# Substitutions in a helical minibinder against a Flavobacteriales N-acetyltransferase

The binder covers a mixed surface on its target, an N-acetyltransferase from Flavobacteriales. One part is a hydrophobic patch at the start of a helix, bordered by basic side chains. The other is a strand that runs into a charged loop. The binder is a 73-residue miniprotein with three helices. Every structure and outcome described here is a computational prediction, and none comes from an assay.

Target sequence: MSTSTFKHMDDGKEGRFIVEVDGKEAGYIKYKWLENGNINANGTLVHDEYRDHRLGMPLFDKLIEFATEKGIKIYPTCPFVVKVFSRRPDLHHLLTDDYVRPA

Starting binder sequence: DEAFRNSLNALGDVPDPPVLFQEFDRRFREQNGGDVAKLSEDERNIRTAALFVKIVDAWEARRASGASASSSQ

Backbone model:
């Protein structure tokens, strides 16, 4: 049996949501705070041994929940988050006004 | 590099990562002339993400085409 749990760390300059599987860190989604009060989602990692656990979307969901609860927007630069937003036009209202999506 | 690999792992059900790595590396070098050291970290991340989307979209399109077995008009 496998269990996954989430942790959230934020020091006021940067933060991350961490997923653990059976007490081991399996991946994270991280961000940094921007001067305007929004966040730059600048890194996503899932370790090789967990790549078939489908942990990316739960991490993304934590980031979206966080931004929604705070009333802030996201400037994505990491490839995973950029890709998920490209599939989710229903979430484009959460993108910062200055963000330009890839063609 | 590591951002591409990590994002493939985050997606999950993706084809053999070494094959997609090789395609990413080749295309990235073609677009940037191998002069990656001149790019800021932000510029590199933006270009990596754009190419990631293109490579994964192409793979998803081929998979959907083969799975549906539909004829085109």

In the starting model, the binder's first helix lies across target Leu45, Val46, Gly56 and Phe80, and its Arg5 forms a salt bridge with target Asp48. The third helix covers target Pro79 and Val82, while its Asp57 and Glu60 meet the positive charge around target Lys83 and Arg87.

All substitutions are in the binder. Each design is made from, and compared with, the best one so far, called the incumbent.

## Asparagine 45 to aspartate, alanine 49 to leucine

This pair is expected to hurt, so the starting design remains the incumbent. Binder Asn45 rests on target Thr77, whereas aspartate makes no steady contact. Leu49 keeps the alanine's contacts with target Pro79 and Val82 and reaches Pro102, but binder Val53 loses target Val82. The larger side chain may hold its helix away from the surface, although either substitution could be responsible.

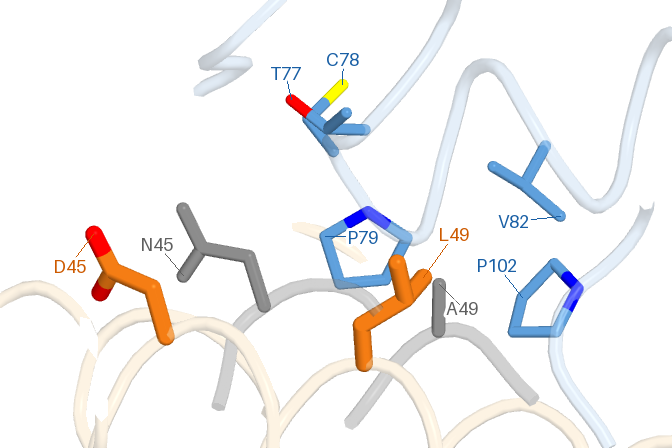
Alanine 49 to leucine and asparagine 45 to aspartate near target Thr77, Pro79, Val82 and Pro102, with old side chains gray, new ones orange and target residues blue. The close-ups each come from a single predicted structure, whose polar contacts are dashed; the text counts only contacts that most of the models share.

## Valine 53 to isoleucine, aspartate 57 to leucine

Predicted affinity is far lower, and the design is dropped. The model cannot place this binder reliably, so only the old contacts offer clues. Binder Val53 sits against target Val82 and Lys83, and Asp57 pairs with that lysine. Leucine cannot supply the negative charge, and isoleucine may crowd the packing.

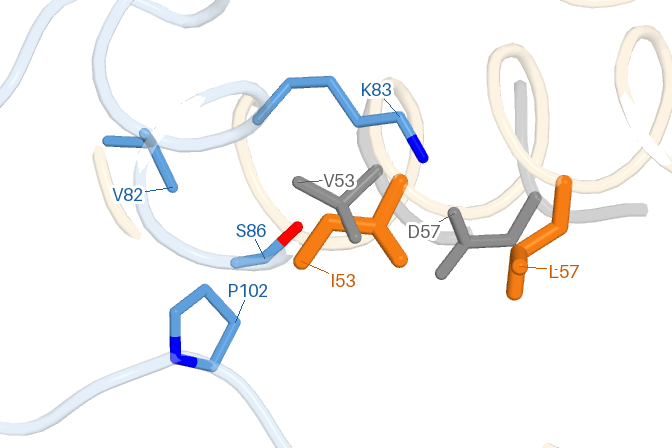
Valine 53 to isoleucine and aspartate 57 to leucine, overlaid on the earlier pose near target Val82, Lys83, Ser86 and Pro102.

## Proline 17 to aspartate, aspartate 57 to threonine, glutamate 60 to tyrosine

Together these are predicted to be severely damaging, and the incumbent stands. Again no trustworthy pose emerges. The design gives up the packing of binder Pro17 on target Arg51, along with the acids facing target Lys83 and Arg87. Both designs that remove Asp57 fare badly, suggesting that its charge matters, but neither isolates it.

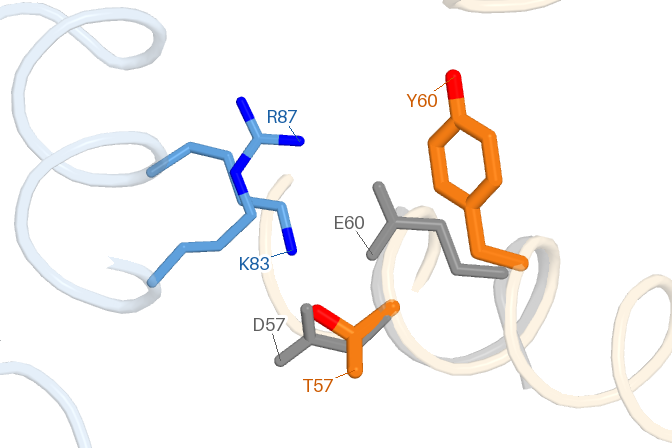
Glutamate 60 to tyrosine and aspartate 57 to threonine, overlaid on the earlier pose beside target Lys83 and Arg87.

## Asparagine 6 to aspartate, proline 17 to lysine

These substitutions are predicted to be tolerated, with no clear gain, and are not kept. Binder Asp6 lies on target Leu45 just as the similarly shaped asparagine does. Lys17 replaces packing against target Arg51 with a nearby like charge. Meanwhile, binder Asp13 gains a backbone hydrogen bond with Arg51 and contact with target Asp52, which may offset the repulsion.

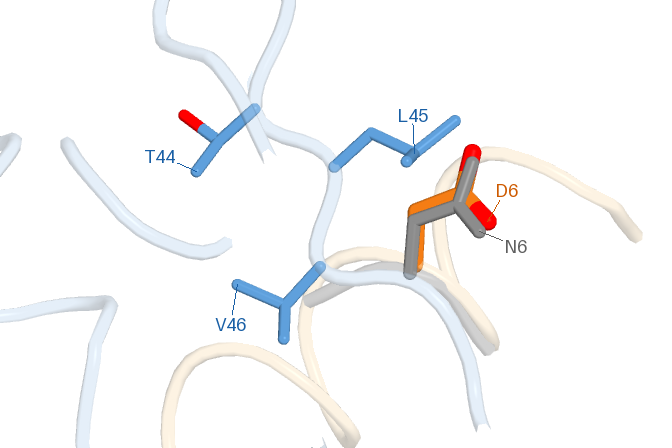
Asparagine 6 to aspartate beside target Thr44, Leu45 and Val46.

## Arginine 29 to alanine, serine 70 to alanine

By the score, this design is about level with the incumbent, which stays. Neither position, one in the second helix and one in the third, touches the target steadily before or after. Alanine suits helices, and here it has no interface contact to replace.

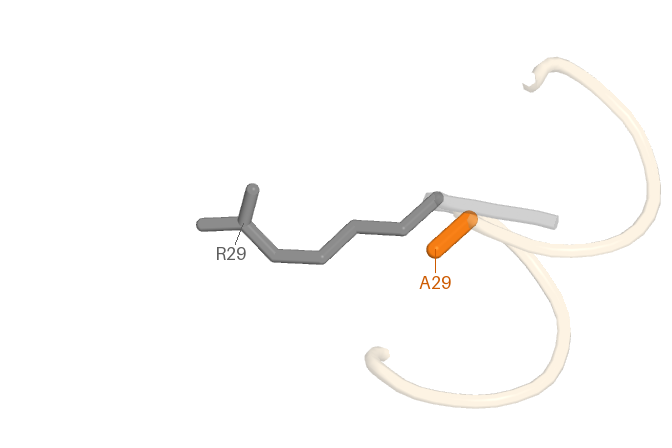
Arginine 29 to alanine, with no target residue close enough to draw.

## Phenylalanine 21 to isoleucine, phenylalanine 24 to tyrosine, arginine 29 to alanine

This combination is expected to help, and it becomes the incumbent. All three positions lie in the second helix and make no steady target contact in either form. Elsewhere, binder Thr48 now rests against target Pro79, perhaps because the helices settle differently. Since Ala29 brought no gain in the previous design, the aromatic replacements are the likelier source, though their shares are unknown.

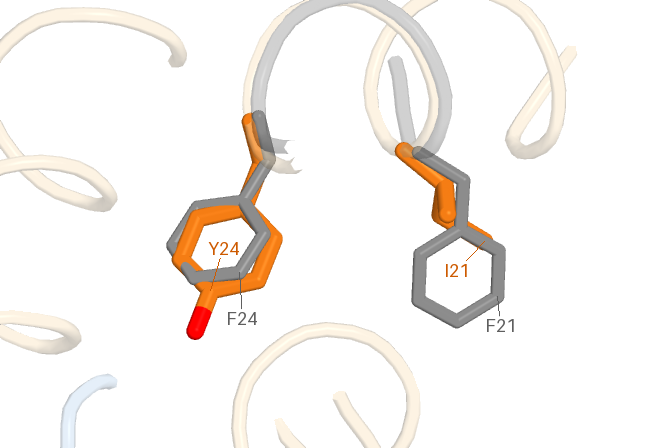
Phenylalanine 21 to isoleucine and phenylalanine 24 to tyrosine, with no target residue within drawing range.

## Asparagine 6 to alanine, leucine 11 to glutamine

The result is far inferior by the score and is discarded. No dependable pose is found. In the incumbent, binder Asn6 covers target Leu45 and Leu11 packs against target Phe80. Alanine offers less surface, and glutamine brings a polar amide to a hydrophobic ring, so either could loosen the first helix's hold.

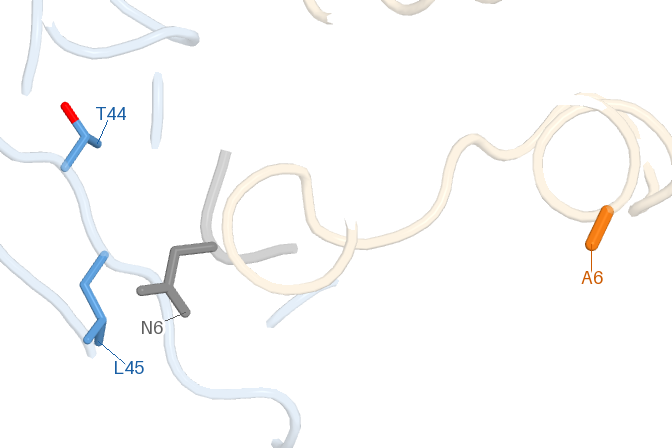
Asparagine 6 to alanine, overlaid on the earlier pose near target Thr44 and Leu45.

## Aspartate 1 to serine, aspartate 25 to glutamate

Predicted affinity is higher, and both substitutions are carried forward. Neither position has a steady target contact, old or new. The interface actually thins: binder Asp42 loses a salt bridge with target Lys32, and binder Asn45 and Ile46 ease off target Thr77. These contacts do not explain the gain. Glutamate generally suits a helix better than aspartate, which might steady the second helix.

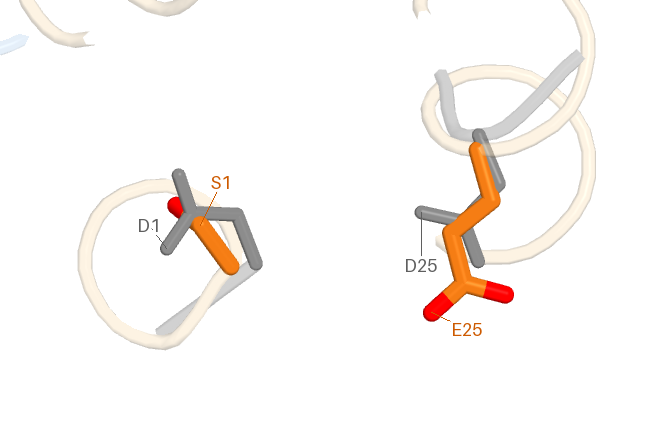
Aspartate 1 to serine and aspartate 25 to glutamate, with no target residue near enough to show.

## Aspartate 35 to glutamate, valine 36 to alanine

The pair is predicted to be advantageous, giving a new incumbent. Both positions sit in the loop between the second and third helices, without steady target contact before or after. Binder Asp13 loses its salt bridge with target Arg54, so the contacts again leave the improvement unexplained.

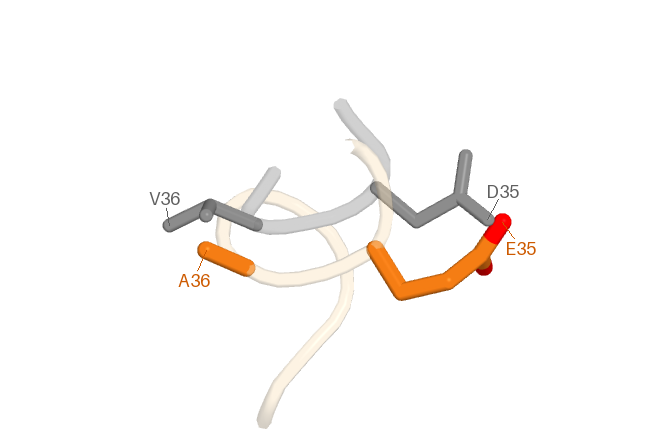
Aspartate 35 to glutamate and valine 36 to alanine, with no target residue close enough to appear.

## Asparagine 6 to aspartate, alanine 50 to proline

This design is expected to hurt greatly and is set aside. Binder Pro50 still meets target Pro102, but the pose shifts and Asp6 leaves target Leu45. Binder Ala3 and Ser7 lose target Pro79, and Arg5 loses target Asp48, while binder Asp16 settles against target Arg54, Leu55 and Gly56.

Asp6 was tolerated earlier, albeit in a different background. That casts suspicion on proline, which lacks the backbone amide hydrogen that a helix needs.

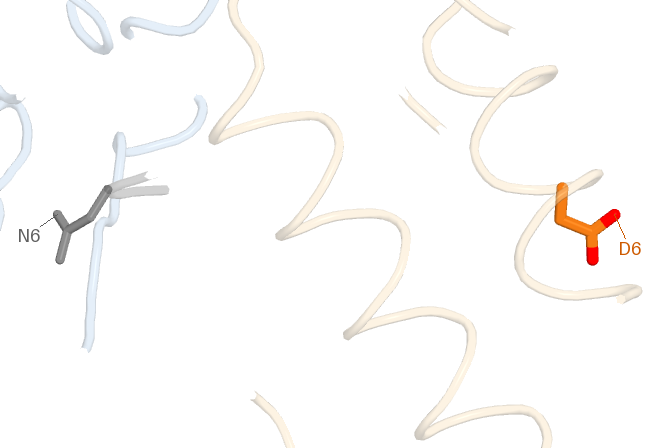
Asparagine 6 to aspartate, with the old binder overlaid on the new pose and no target residue within drawing range.

## Alanine 10 to isoleucine, phenylalanine 52 to glutamine

Predicted affinity falls steeply, leaving the incumbent in place. Binder Ile10 keeps touching target Gly56 and Phe80 and spreads onto Thr44, Leu45 and Val46, but the alanine's backbone hydrogen bond with Gly56 disappears. Binder Asn9 also loses its hydrogen bonds to target Val46 and Asp48, suggesting that the bulk prevents a close approach.

Gln52 stays on target Pro79 and hydrogen-bonds to its backbone, but gives up the phenylalanine's packing on Lys83. New contacts from binder Leu11 to target Lys83 and binder Asp13 to target Arg87 apparently cannot compensate.

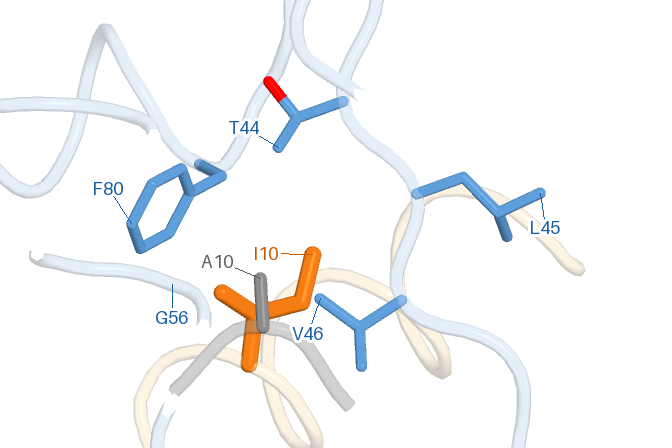
Alanine 10 to isoleucine among target Thr44, Leu45, Val46, Gly56 and Phe80.

## Asparagine 6 to aspartate, alanine 50 to proline, serine 70 to alanine

These three are predicted to be very damaging, and none is kept. The pose shifts as it did with the first two alone: binder Asp6 leaves target Leu45, the first helix loses target Pro79 and Asp48, and binder Asp16 moves onto target Arg54, Leu55 and Gly56. Pro50 now only grazes target Pro102. Position 70 remains out of contact, and alanine there offers no rescue.

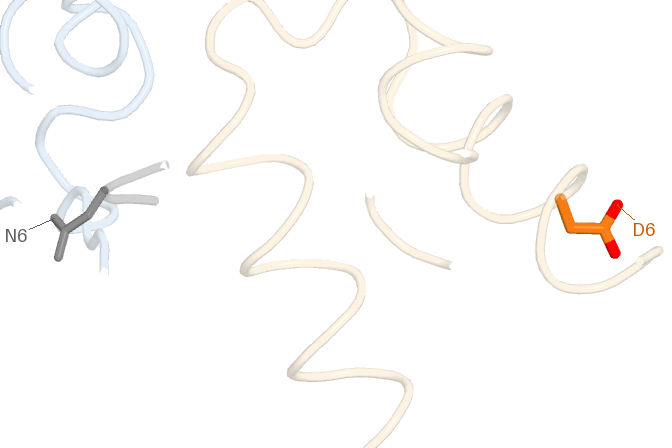
Asparagine 6 to aspartate, with the old binder placed on the new pose and no target residue near enough to draw.

## Asparagine 6 to glutamine, serine 7 to lysine

By the score this design is greatly inferior, and the incumbent holds. Binder Gln6 loses target Leu45. Ser7 fits against target Pro79 and Phe80 and hydrogen-bonds to the Phe80 backbone, whereas lysine keeps none of this and is plausibly too long for the site. The pose shifts, breaking the links from binder Ala3, Arg5 and Asn9 to target Pro79, Asp48 and Val46, respectively. Binder Asp16 again lands by target Arg54, so that rearrangement does not require Pro50.

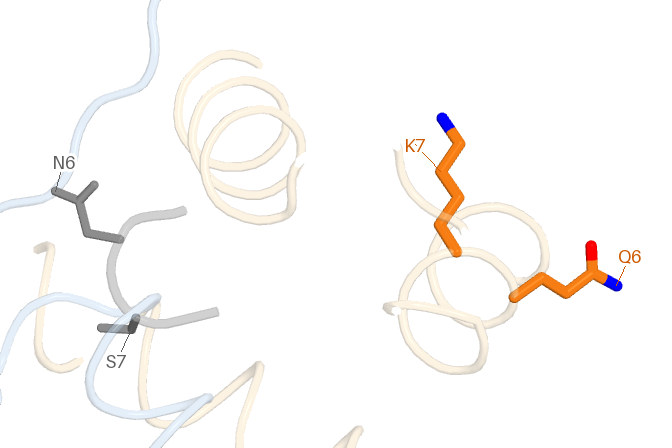
Serine 7 to lysine and asparagine 6 to glutamine, with the old binder overlaid on the new pose and no target residue close enough to show.

## Proline 15 to aspartate, alanine 49 to phenylalanine

The pair is expected to hurt badly and is not adopted. Binder Phe49 adds target Thr77 and Pro102 to the alanine's contacts with Pro79 and Val82. Asp15 loses the proline's faint contact with target Arg51, and binder Pro17 leaves that arginine too. A looser loop, an oversized ring or both could account for the decline.

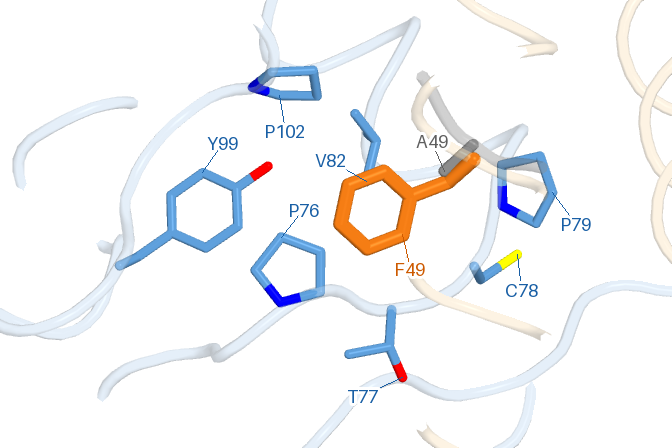
Alanine 49 to phenylalanine near target Thr77, Pro79, Val82, Tyr99 and Pro102.

## Aspartate 13 to glutamate, phenylalanine 52 to tryptophan

Predicted affinity is much lower, so the incumbent is unchanged. Binder Glu13 forms a salt bridge with target Arg54, which the shorter aspartate only brushes. Trp52 contacts target Pro79 and Lys83 as phenylalanine does, but binder Val53 loses target Val82. The larger ring may disturb the seating of the third helix, though these contacts hardly explain so large a drop.

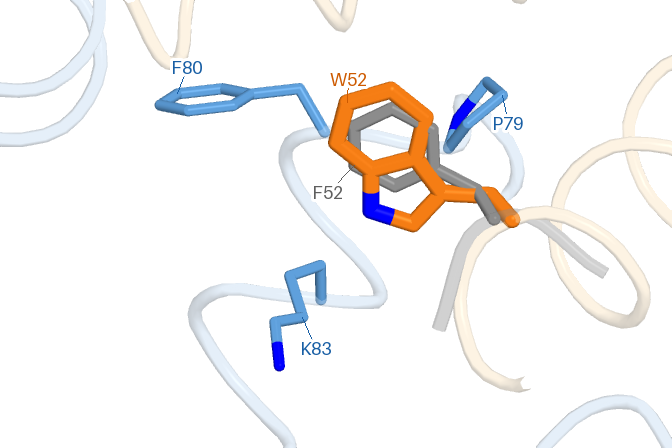
Phenylalanine 52 to tryptophan beside target Pro79, Phe80 and Lys83.

## Valine 14 to tyrosine, asparagine 45 to serine

This design is inferior by the score and goes no further. Binder Tyr14 retains the valine's hydrogen bond to target Arg51, which is made through the backbone. Asn45 lightly touches target Asn42 and Thr77, while serine grazes only Thr77. Binder Leu11 gains contact with target Lys83, and binder Asp13 with target Arg51, so the contacts give no clear reason for the loss.

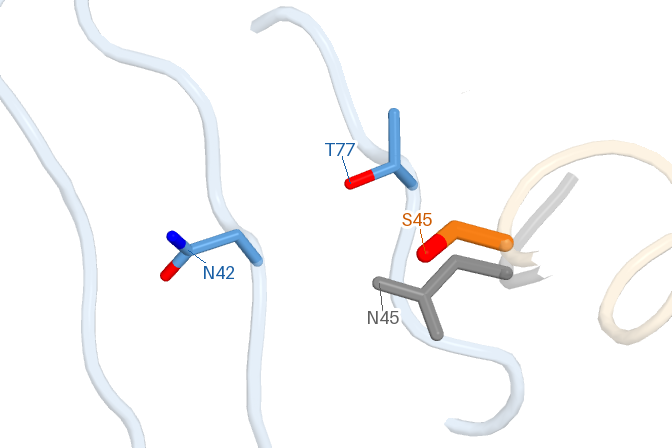
Asparagine 45 to serine near target Asn42 and Thr77.

## Alanine 3 to serine, aspartate 42 to phenylalanine, alanine 49 to lysine

The combination is predicted to be strongly damaging, and the incumbent remains. Binder Ser3 stays on target Pro79, while Phe42 loses the aspartate's marginal contact with target Lys32. Lys49 keeps target Pro79 and Val82 and reaches Thr77, bringing a charge to a largely nonpolar patch. Leucine, phenylalanine and lysine at position 49 all touch more of the target, yet all appear in inferior designs. This suggests a size limit, although none is tested alone.

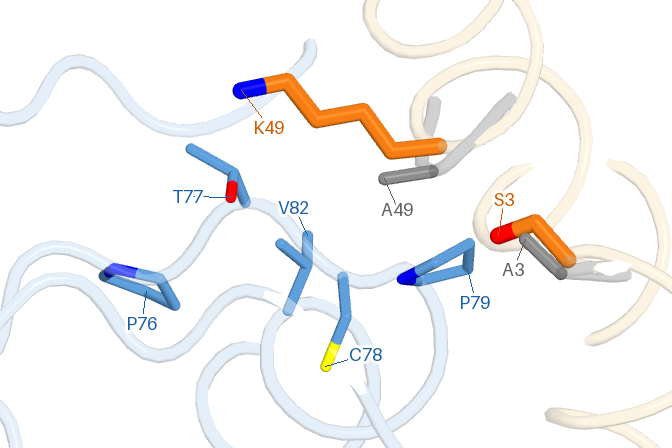
Alanine 49 to lysine and alanine 3 to serine near target Thr77, Pro79 and Val82.

## The resulting complex

The best design overall is the one completed by aspartate 35 to glutamate and valine 36 to alanine. It also carries Ser1, Ile21, Tyr24, Glu25 and Ala29. Its interface is modelled with confidence, and its predicted affinity is far higher than that of the starting design.

Final binder sequence: SEAFRNSLNALGDVPDPPVLIQEYERRFAEQNGGEAAKLSEDERNIRTAALFVKIVDAWEARRASGASASSSQ

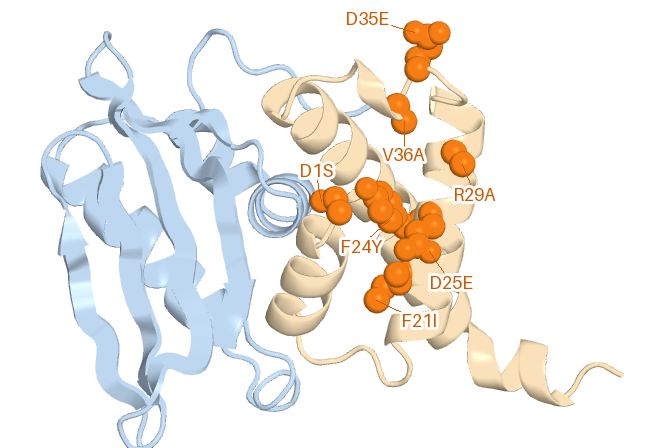
The whole final complex, with the target pale blue, the binder pale orange and side chains that differ from the start shown as orange spheres.

## What this target wants from a binder

The predictions favor preserving the starting interface and refining the scaffold behind it, since no retained substitution makes a steady target contact. Because substitutions come in groups, preferences at single positions are inferences.

In the binder's first helix, the models favor small residues at positions 7 and 10, where serine and alanine allow hydrogen bonds to the backbone of target Phe80 and Gly56. Hydrophobic Leu11 covers Phe80, Asn6 rests on target Leu45, Asn9 bonds to target Val46 and Asp48, and Arg5 supplies a positive charge for Asp48. Just beyond, binder Val14 and Pro17 hold target Arg51.

In the third helix, they favor alanine at positions 49 and 50, phenylalanine at 52 and valine at 53, fitted around target Pro79, Val82, Lys83 and Pro102. Acids at binder positions 57 and 60 complement target Lys83, with Glu60 also reaching Arg87.

The predictions argue against bulk at binder positions 7, 10 and 49, proline at 50, polar replacements for Leu11 or Phe52, a larger ring at 52, and loss of the third helix's interface acids. On this surface, they favor a close fit over extra contacts from larger side chains.